# Fitting a minibinder to an ABM domain

A lone histidine sits among the mostly nonpolar side chains of this site, near a loop rich in valine and proline. The target is an ABM domain-containing protein from Pseudonocardia, possibly just one domain of it, and the binder has 69 residues. All structures and binding effects here are computed, not measured.

Target sequence: MTTARKPDHSGKLVIAGPVHIDPRQRRAFVDAHKDLITAARAFRGCLDIAVTPDLVDPARVYLFELWESDERLQAWRAMAPVPVDVPPVVRDEVQLHRISASGSPF

Starting binder: MILNMKELFNEKNIKILKKVAKKFGGEKAFEKLLKKLKKKGKMPIDQLRYIFKYFMPPLYGLFLEIIKK

Computed backbone of the complex, before any changes:
């Protein structure tokens, strides 16, 4: 009995966490990612992506990316449209997580 | 802190950054970004940090070394 031998040198990746910006520039920061997000969601291997303003802290924006593999993330980075007009980030707490399992939270 | 793009991306620094970008298959993406950055002329350091961290990660460490000077 042979399971298909697939190179799985990288599981799924999450890139997630908050950045902080001047509250007066938060809307511009979020909006600057529109083309990026649209293109990413159409890219094979991007399972989800979001740039989301925080409901409570007006300086806080949460970044989230879920990728099928390191290979797909690398392929995306080679062609991603770069939002060069993004307002400055004053604090960045985004991290990469390698996930071991996914499933229903219940 | 505001950085001058012509001073930061001088011939020496571009050569080094391109060498690393080529190693990771990102030279074309870097050249495209460089054109955009030079058009802006001056940019806050925290804009550039974000851009390199998320869109040019193989270059980020080298970028940080370059801006130290």
């Amino acid at each position: 009995m042979t399971t298909a031998r697939k190179p799985d040198h990288s599981g799924k990746l999450v890139i997630a966490g908050p950045v902080h910006i001047d509250p007066r520039q938060r809307r511009a920061f979020v909006d600057a990612h529109k083309d990026l997000i649209t293109a990413a969601r159409a890219f094979r291997g991007c399972l989800d992506i979001a740039v989301t303003p925080d409901l409570v802290d007006p300086a806080r924006v949460y970044l989230f990316e879920l990728w099928e593999s390191d290979e797909r993330l690398q392929a995306w980075r080679a062609m991603a449209p770069v939002p060069v007009d993004v307002p400055p980030v004053v604090r960045d707490e985004v991290q990469l997580h390698r996930i071991s399992a996914s499933g229903s939270p219940f | 802190m505001i950085l001058n793009m012509k001073e930061l991306f001088n011939e020496k620094n571009i050569k080094i950054l391109k060498k690393v970008a080529k190693k990771f298959g990102g030279e074309k993406a870097f050249e495209k970004l460089l054109k955009k950055l030079k058009k802006k002329g001056k940019m806050p350091i925290d804009q550039l940090r974000y851009i390199f961290k998320y869109f040019m990660p193989p270059l980020y460490g080298l970028f940080l070394e370059i801006i130290k000077k």

Each trial mutates the reference, meaning the best design so far, and is compared with it.

## Trial 1

Problem: What does L33H do in the binder's second helix?

Solution: The modelled interaction gets weaker. Binder Leu33 packs against Val82 in the target's loop, while the variant has no reliable pose. A polar ring may suit this greasy neighbor less well.

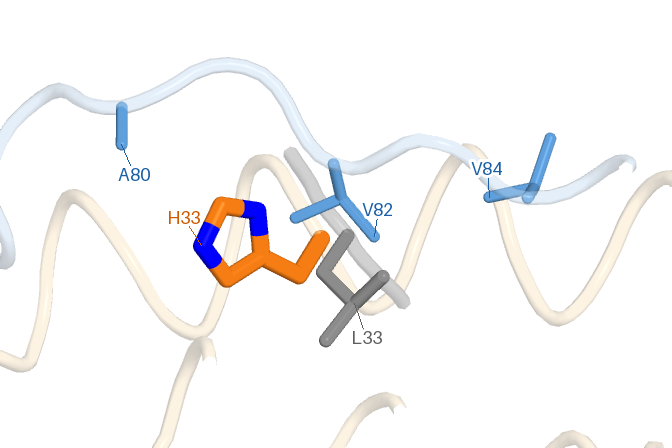
L33H near target Ala80, Val82 and Val84, with the old side chain gray, the new one orange and the target blue. Only one of the repeated predictions is pictured each time, with dashes for its possible hydrogen bonds; the text counts only contacts that most of the models share.

## Trial 2

Problem: How does K36R/I51A, spanning the second and third helices, compare?

Solution: It scores below the reference. Binder Lys36 touches target Val84, and binder Ile51 meets Val82 and Val84. The variant cannot be placed confidently; alanine probably covers less of the loop, but arginine may share the blame.

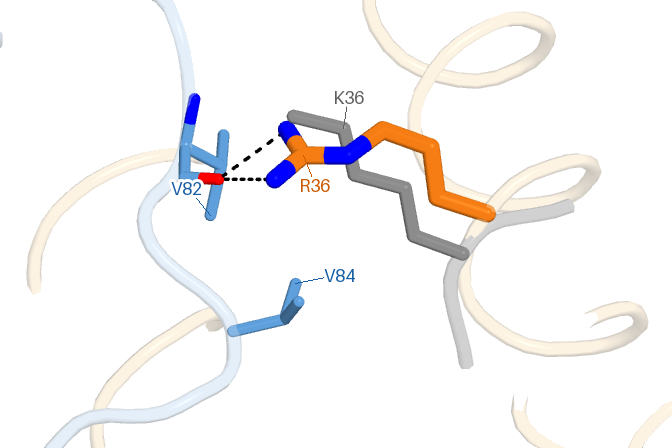
K36R beside target Val82 and Val84.

## Trial 3

Problem: What follows from I51V/F55D, both in the third helix?

Solution: The pair is predicted to destabilize the complex greatly. Binder Phe55 rests on target Leu36, Val82 and Pro83. Aspartate would bring charge into that nonpolar patch while valine trims the neighboring packing, though no dependable pose confirms this.

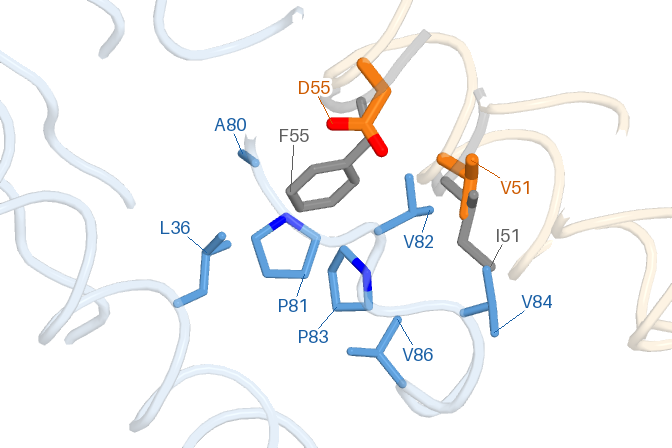
I51V/F55D near target Leu36, Val82, Pro83 and Val84.

## Trial 4

Problem: How do two nonpolar replacements, K36I/F55M, fare?

Solution: They score below the reference. Binder Ile36 meets target Val82 instead of Val84, and Met55 keeps Val82 and gains Ala80 but loses Leu36 and Pro83. A flexible chain may fill this patch less well than a ring.

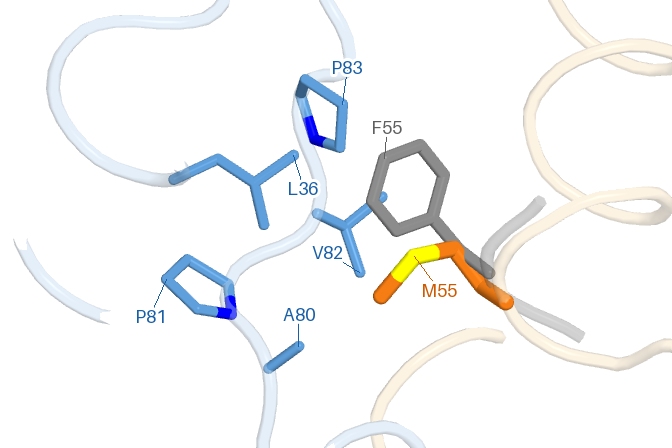
F55M among target Leu36, Ala80, Val82 and Pro83.

## Trial 5

Problem: What happens when Y50V/F55S replaces two aromatic residues?

Solution: The modelled interaction becomes much weaker. Binder Tyr50 packs against target Phe29, His33, Leu63, Val86 and Val89, and hydrogen-bonds to that histidine. No trustworthy pose emerges, plausibly because small side chains cannot fill the space left by both rings.

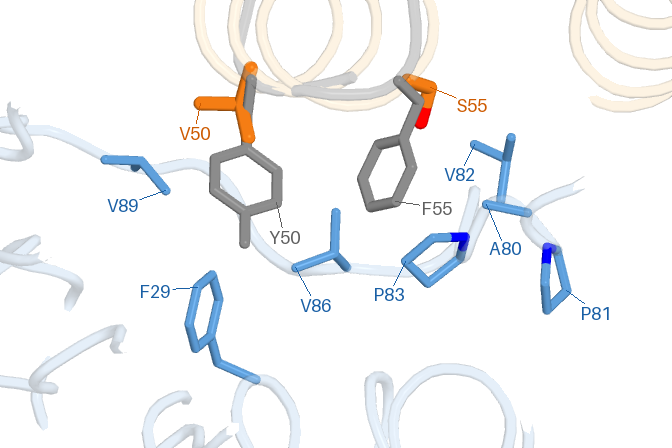
Y50V/F55S laid onto the earlier design's pose, near target Phe29, Val82, Pro83 and Val86.

## Trial 6

Problem: What is the effect of D46N/Y54I on the third helix?

Solution: It is predicted to stabilize the complex greatly and becomes the reference. Binder Asn46 keeps aspartate's contact with target Pro88, adding packing on Val89 and a hydrogen bond to its backbone. An amide can donate such a bond, which a charged aspartate cannot. Binder Ile54 retains only target Val94, giving up tyrosine's contacts with Leu63 and Asp92, hydrogen bond included.

The binder's second helix also engages further: Ala29 meets target Ala78, Leu37 meets Val84, and Lys36 bonds to the Val82 backbone. The binder may be seated better overall, but neither mutation can claim the credit alone.

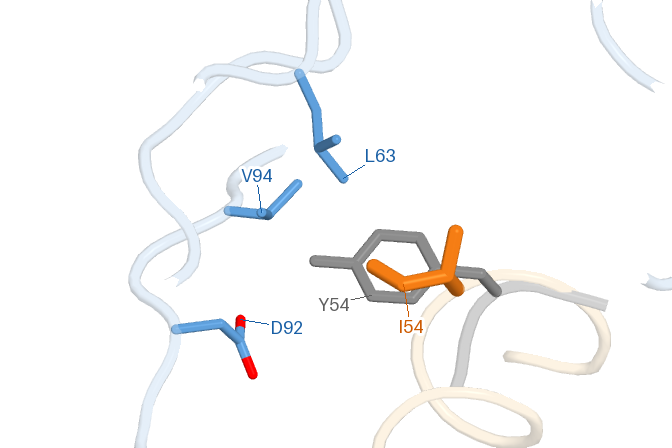
Y54I beside target Leu63, Asp92 and Val94.

## Trial 7

Problem: Where does K40M/F55E leave the design?

Solution: It scores far below the reference, and its pose is uncertain. Methionine cannot keep binder Lys40's salt bridge to target Asp85, and glutamate would face the nonpolar patch that Phe55 covers. Either could be costly.

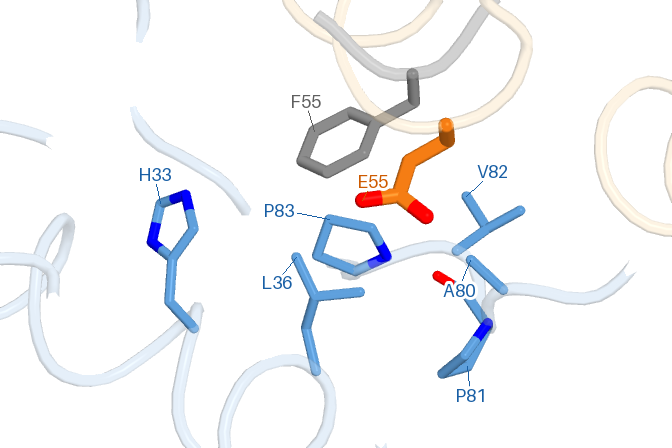
F55E near target His33, Leu36, Val82 and Pro83.

## Trial 8

Problem: How does F24R/I54V, in the first and third helices, perform?

Solution: The modelled interaction weakens. Binder Phe24 only grazes target Gln74, and arginine finds no steady partner. Binder Val54 loses target Val94 and merely brushes Arg77, suggesting it is too short. Target Val84 also exchanges binder Leu37 for Lys40.

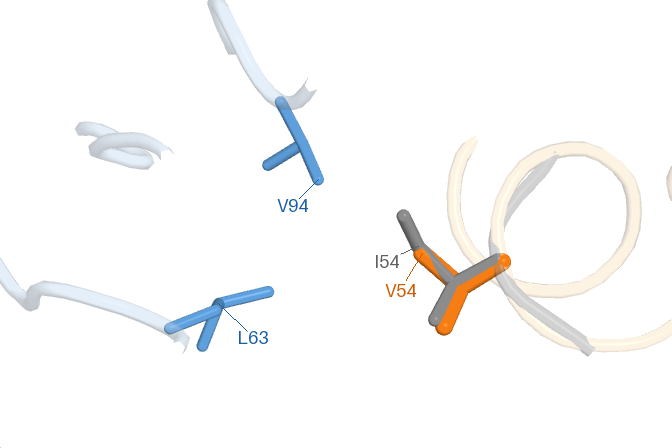
I54V near target Leu63 and Val94.

## Trial 9

Problem: What do two glutamines, N46Q/P57Q, bring?

Solution: They are predicted to destabilize the complex. Binder Gln46 still packs on target Pro88 and Val89 but lacks the backbone hydrogen bond, perhaps because its amide extends too far. In the fourth helix, Gln57 scarcely reaches target Arg77, against which proline packs.

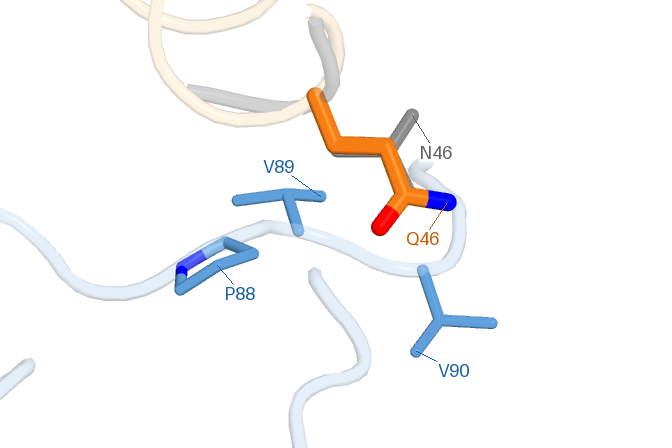
N46Q beside target Pro88, Val89 and Val90.

## Trial 10

Problem: What comes of enlarging two second-helix residues with G26Q/A29V?

Solution: The modelled interaction gets stronger, and both mutations carry forward. Where glycine has no steady contact, binder Gln26 packs on target Arg77 and hydrogen-bonds to its backbone. Binder Val29 keeps alanine's contact with target Ala78 and adds Met79. Both seem to use vacant space along this target helix.

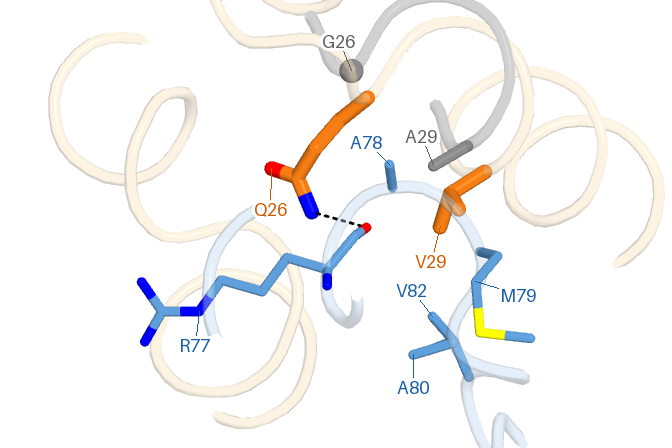
G26Q/A29V near target Arg77, Ala78 and Met79.

## Trial 11

Problem: How do two large rings, L33Y/I51W, compare?

Solution: The pair scores below the reference. Binder Tyr33 keeps target Val82, bonds to its backbone and adds Pro81 and Val84. Binder Trp51 trades isoleucine's current partners, target Val84 and Val86, for Val82 and a hydrogen bond to the Pro83 backbone. Binder Gln47 picks up Val86 while Asn46 loses Pro88. The new bonds may not repay this rearrangement.

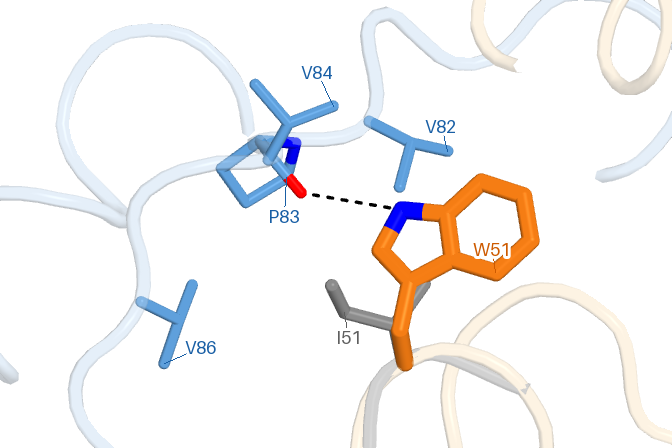
I51W beside target Val82, Pro83, Val84 and Val86.

## Trial 12

Problem: What does I51F/K53R change in the third helix?

Solution: It is predicted to destabilize the complex. Binder Phe51 adds target Val82 to Val84 and Val86. Binder Arg53 preserves lysine's packing and salt bridge with target Asp92, and also bonds to the Val94 backbone. These richer contacts do not explain the result.

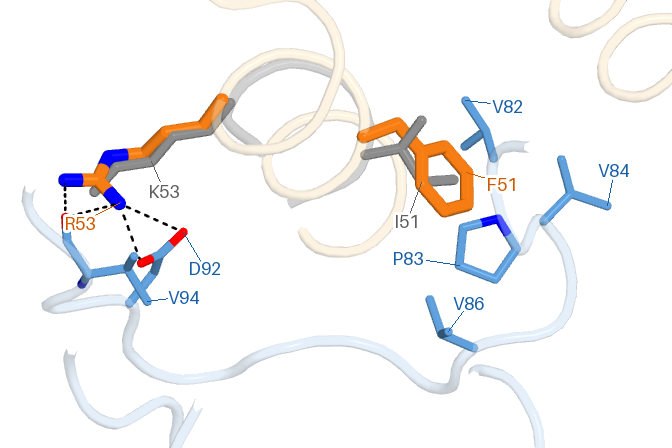
I51F/K53R near target Val82, Val84, Val86, Asp92 and Val94.

## Trial 13

Problem: What results from I51V/K53E at the same positions?

Solution: The modelled interaction gets far weaker. Binder Glu53 sets a negative charge beside target Asp92, likely turning attraction into repulsion. Binder Val51 loses target Val84 and Val86 and only skims Val82 and Pro83. Again, binder Gln47 gains Val86 and Asn46 loses Pro88.

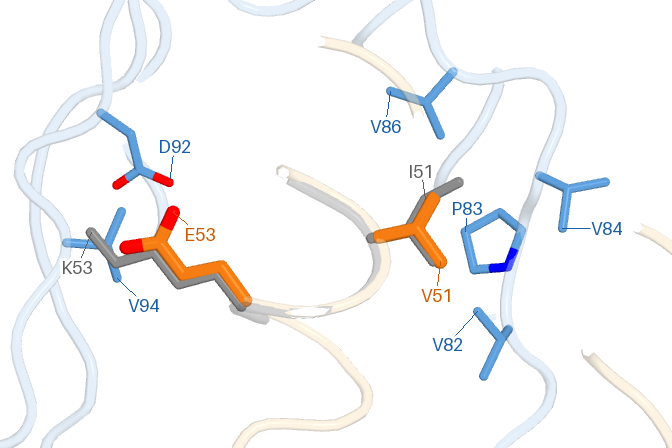
I51V/K53E near target Val82, Val84, Val86 and Asp92.

## Trial 14

Problem: What does shortening an acid in the second helix, E31D, do?

Solution: It scores about level with the reference, which stays. Neither side chain holds a steady target contact, and the charge is unchanged.

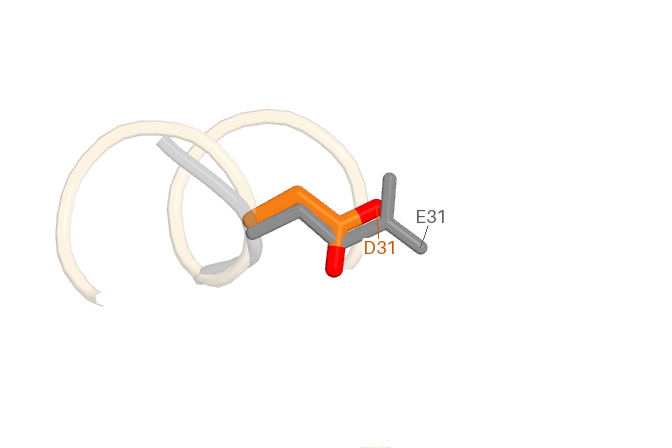
E31D, with no target residue close enough to draw.

## Trial 15

Problem: How does P44E, in the binder's second strand, fare?

Solution: It is predicted to stabilize the complex and becomes the reference. Binder Glu44 packs on target Pro88 as proline does, while Asn46 loses a hydrogen bond to the Val89 backbone, though their main chains remain bonded. The contacts leave the gain unexplained.

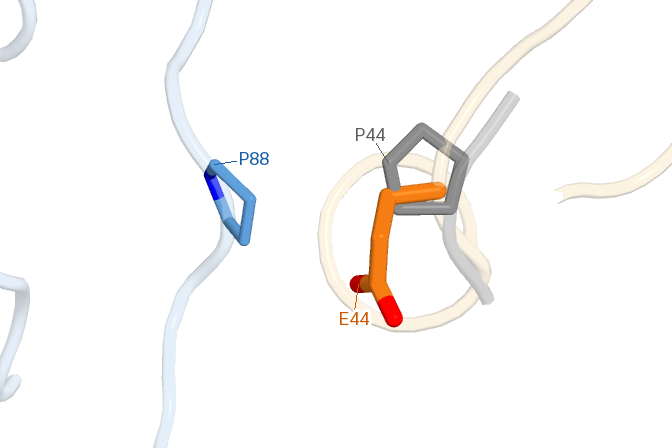
P44E beside target Pro88.

## Trial 16

Problem: What is the effect of two acids, Y50D/K53E, in the third helix?

Solution: The variant scores far below the reference and has no credible pose. Aspartate would bury charge in binder Tyr50's pocket, which now includes target Val19, while glutamate would confront target Asp92. Both probably contribute.

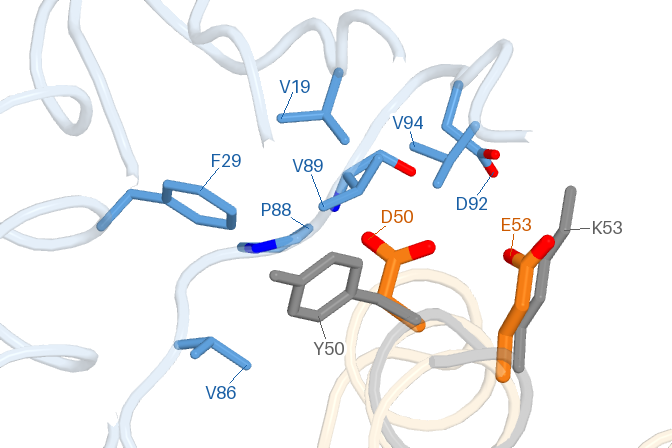
Y50D/K53E laid onto the earlier design's pose, near target Val19, Phe29, Val89 and Asp92.

## The resulting design

The best design comes from trial 15 and carries G26Q/A29V/P44E/D46N/Y54I. It scores far above the start, with a confidently predicted interface.

Final binder: MILNMKELFNEKNIKILKKVAKKFGQEKVFEKLLKKLKKKGKMEINQLRYIFKIFMPPLYGLFLEIIKK

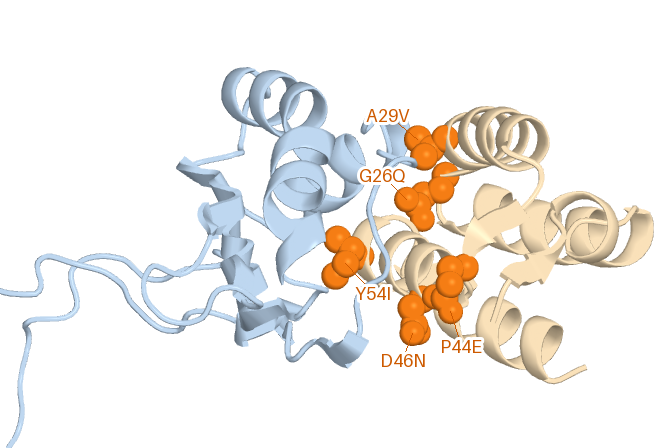
The final complex, with the target pale blue, the binder pale orange and side chains differing from the start as orange spheres.

## What this target wants

The predictions favor an aromatic center: binder Tyr50 in the pocket around target His33, and binder Phe55 over target Leu36, Val82 and Pro83. Medium-sized aliphatic side chains surround it, with binder Leu33, Leu37 and Ile51 along the valine-rich loop, Val29 against target Ala78 and Met79, and Ile54 on Val94.

At the edges, they favor binder Lys40 and Lys53 opposite target Asp85 and Asp92. Binder Gln26, Lys36, Asn46 and Gln47 hydrogen-bond to the target's backbone, while Glu44 and Pro57 rest on target Pro88 and Arg77.

They disfavor small or acidic residues at binder positions 50 and 55, an acid at 53, and either shrinking or enlarging Ile51, even when a larger ring adds contacts. These mutations all come in pairs, so each individual preference remains an inference.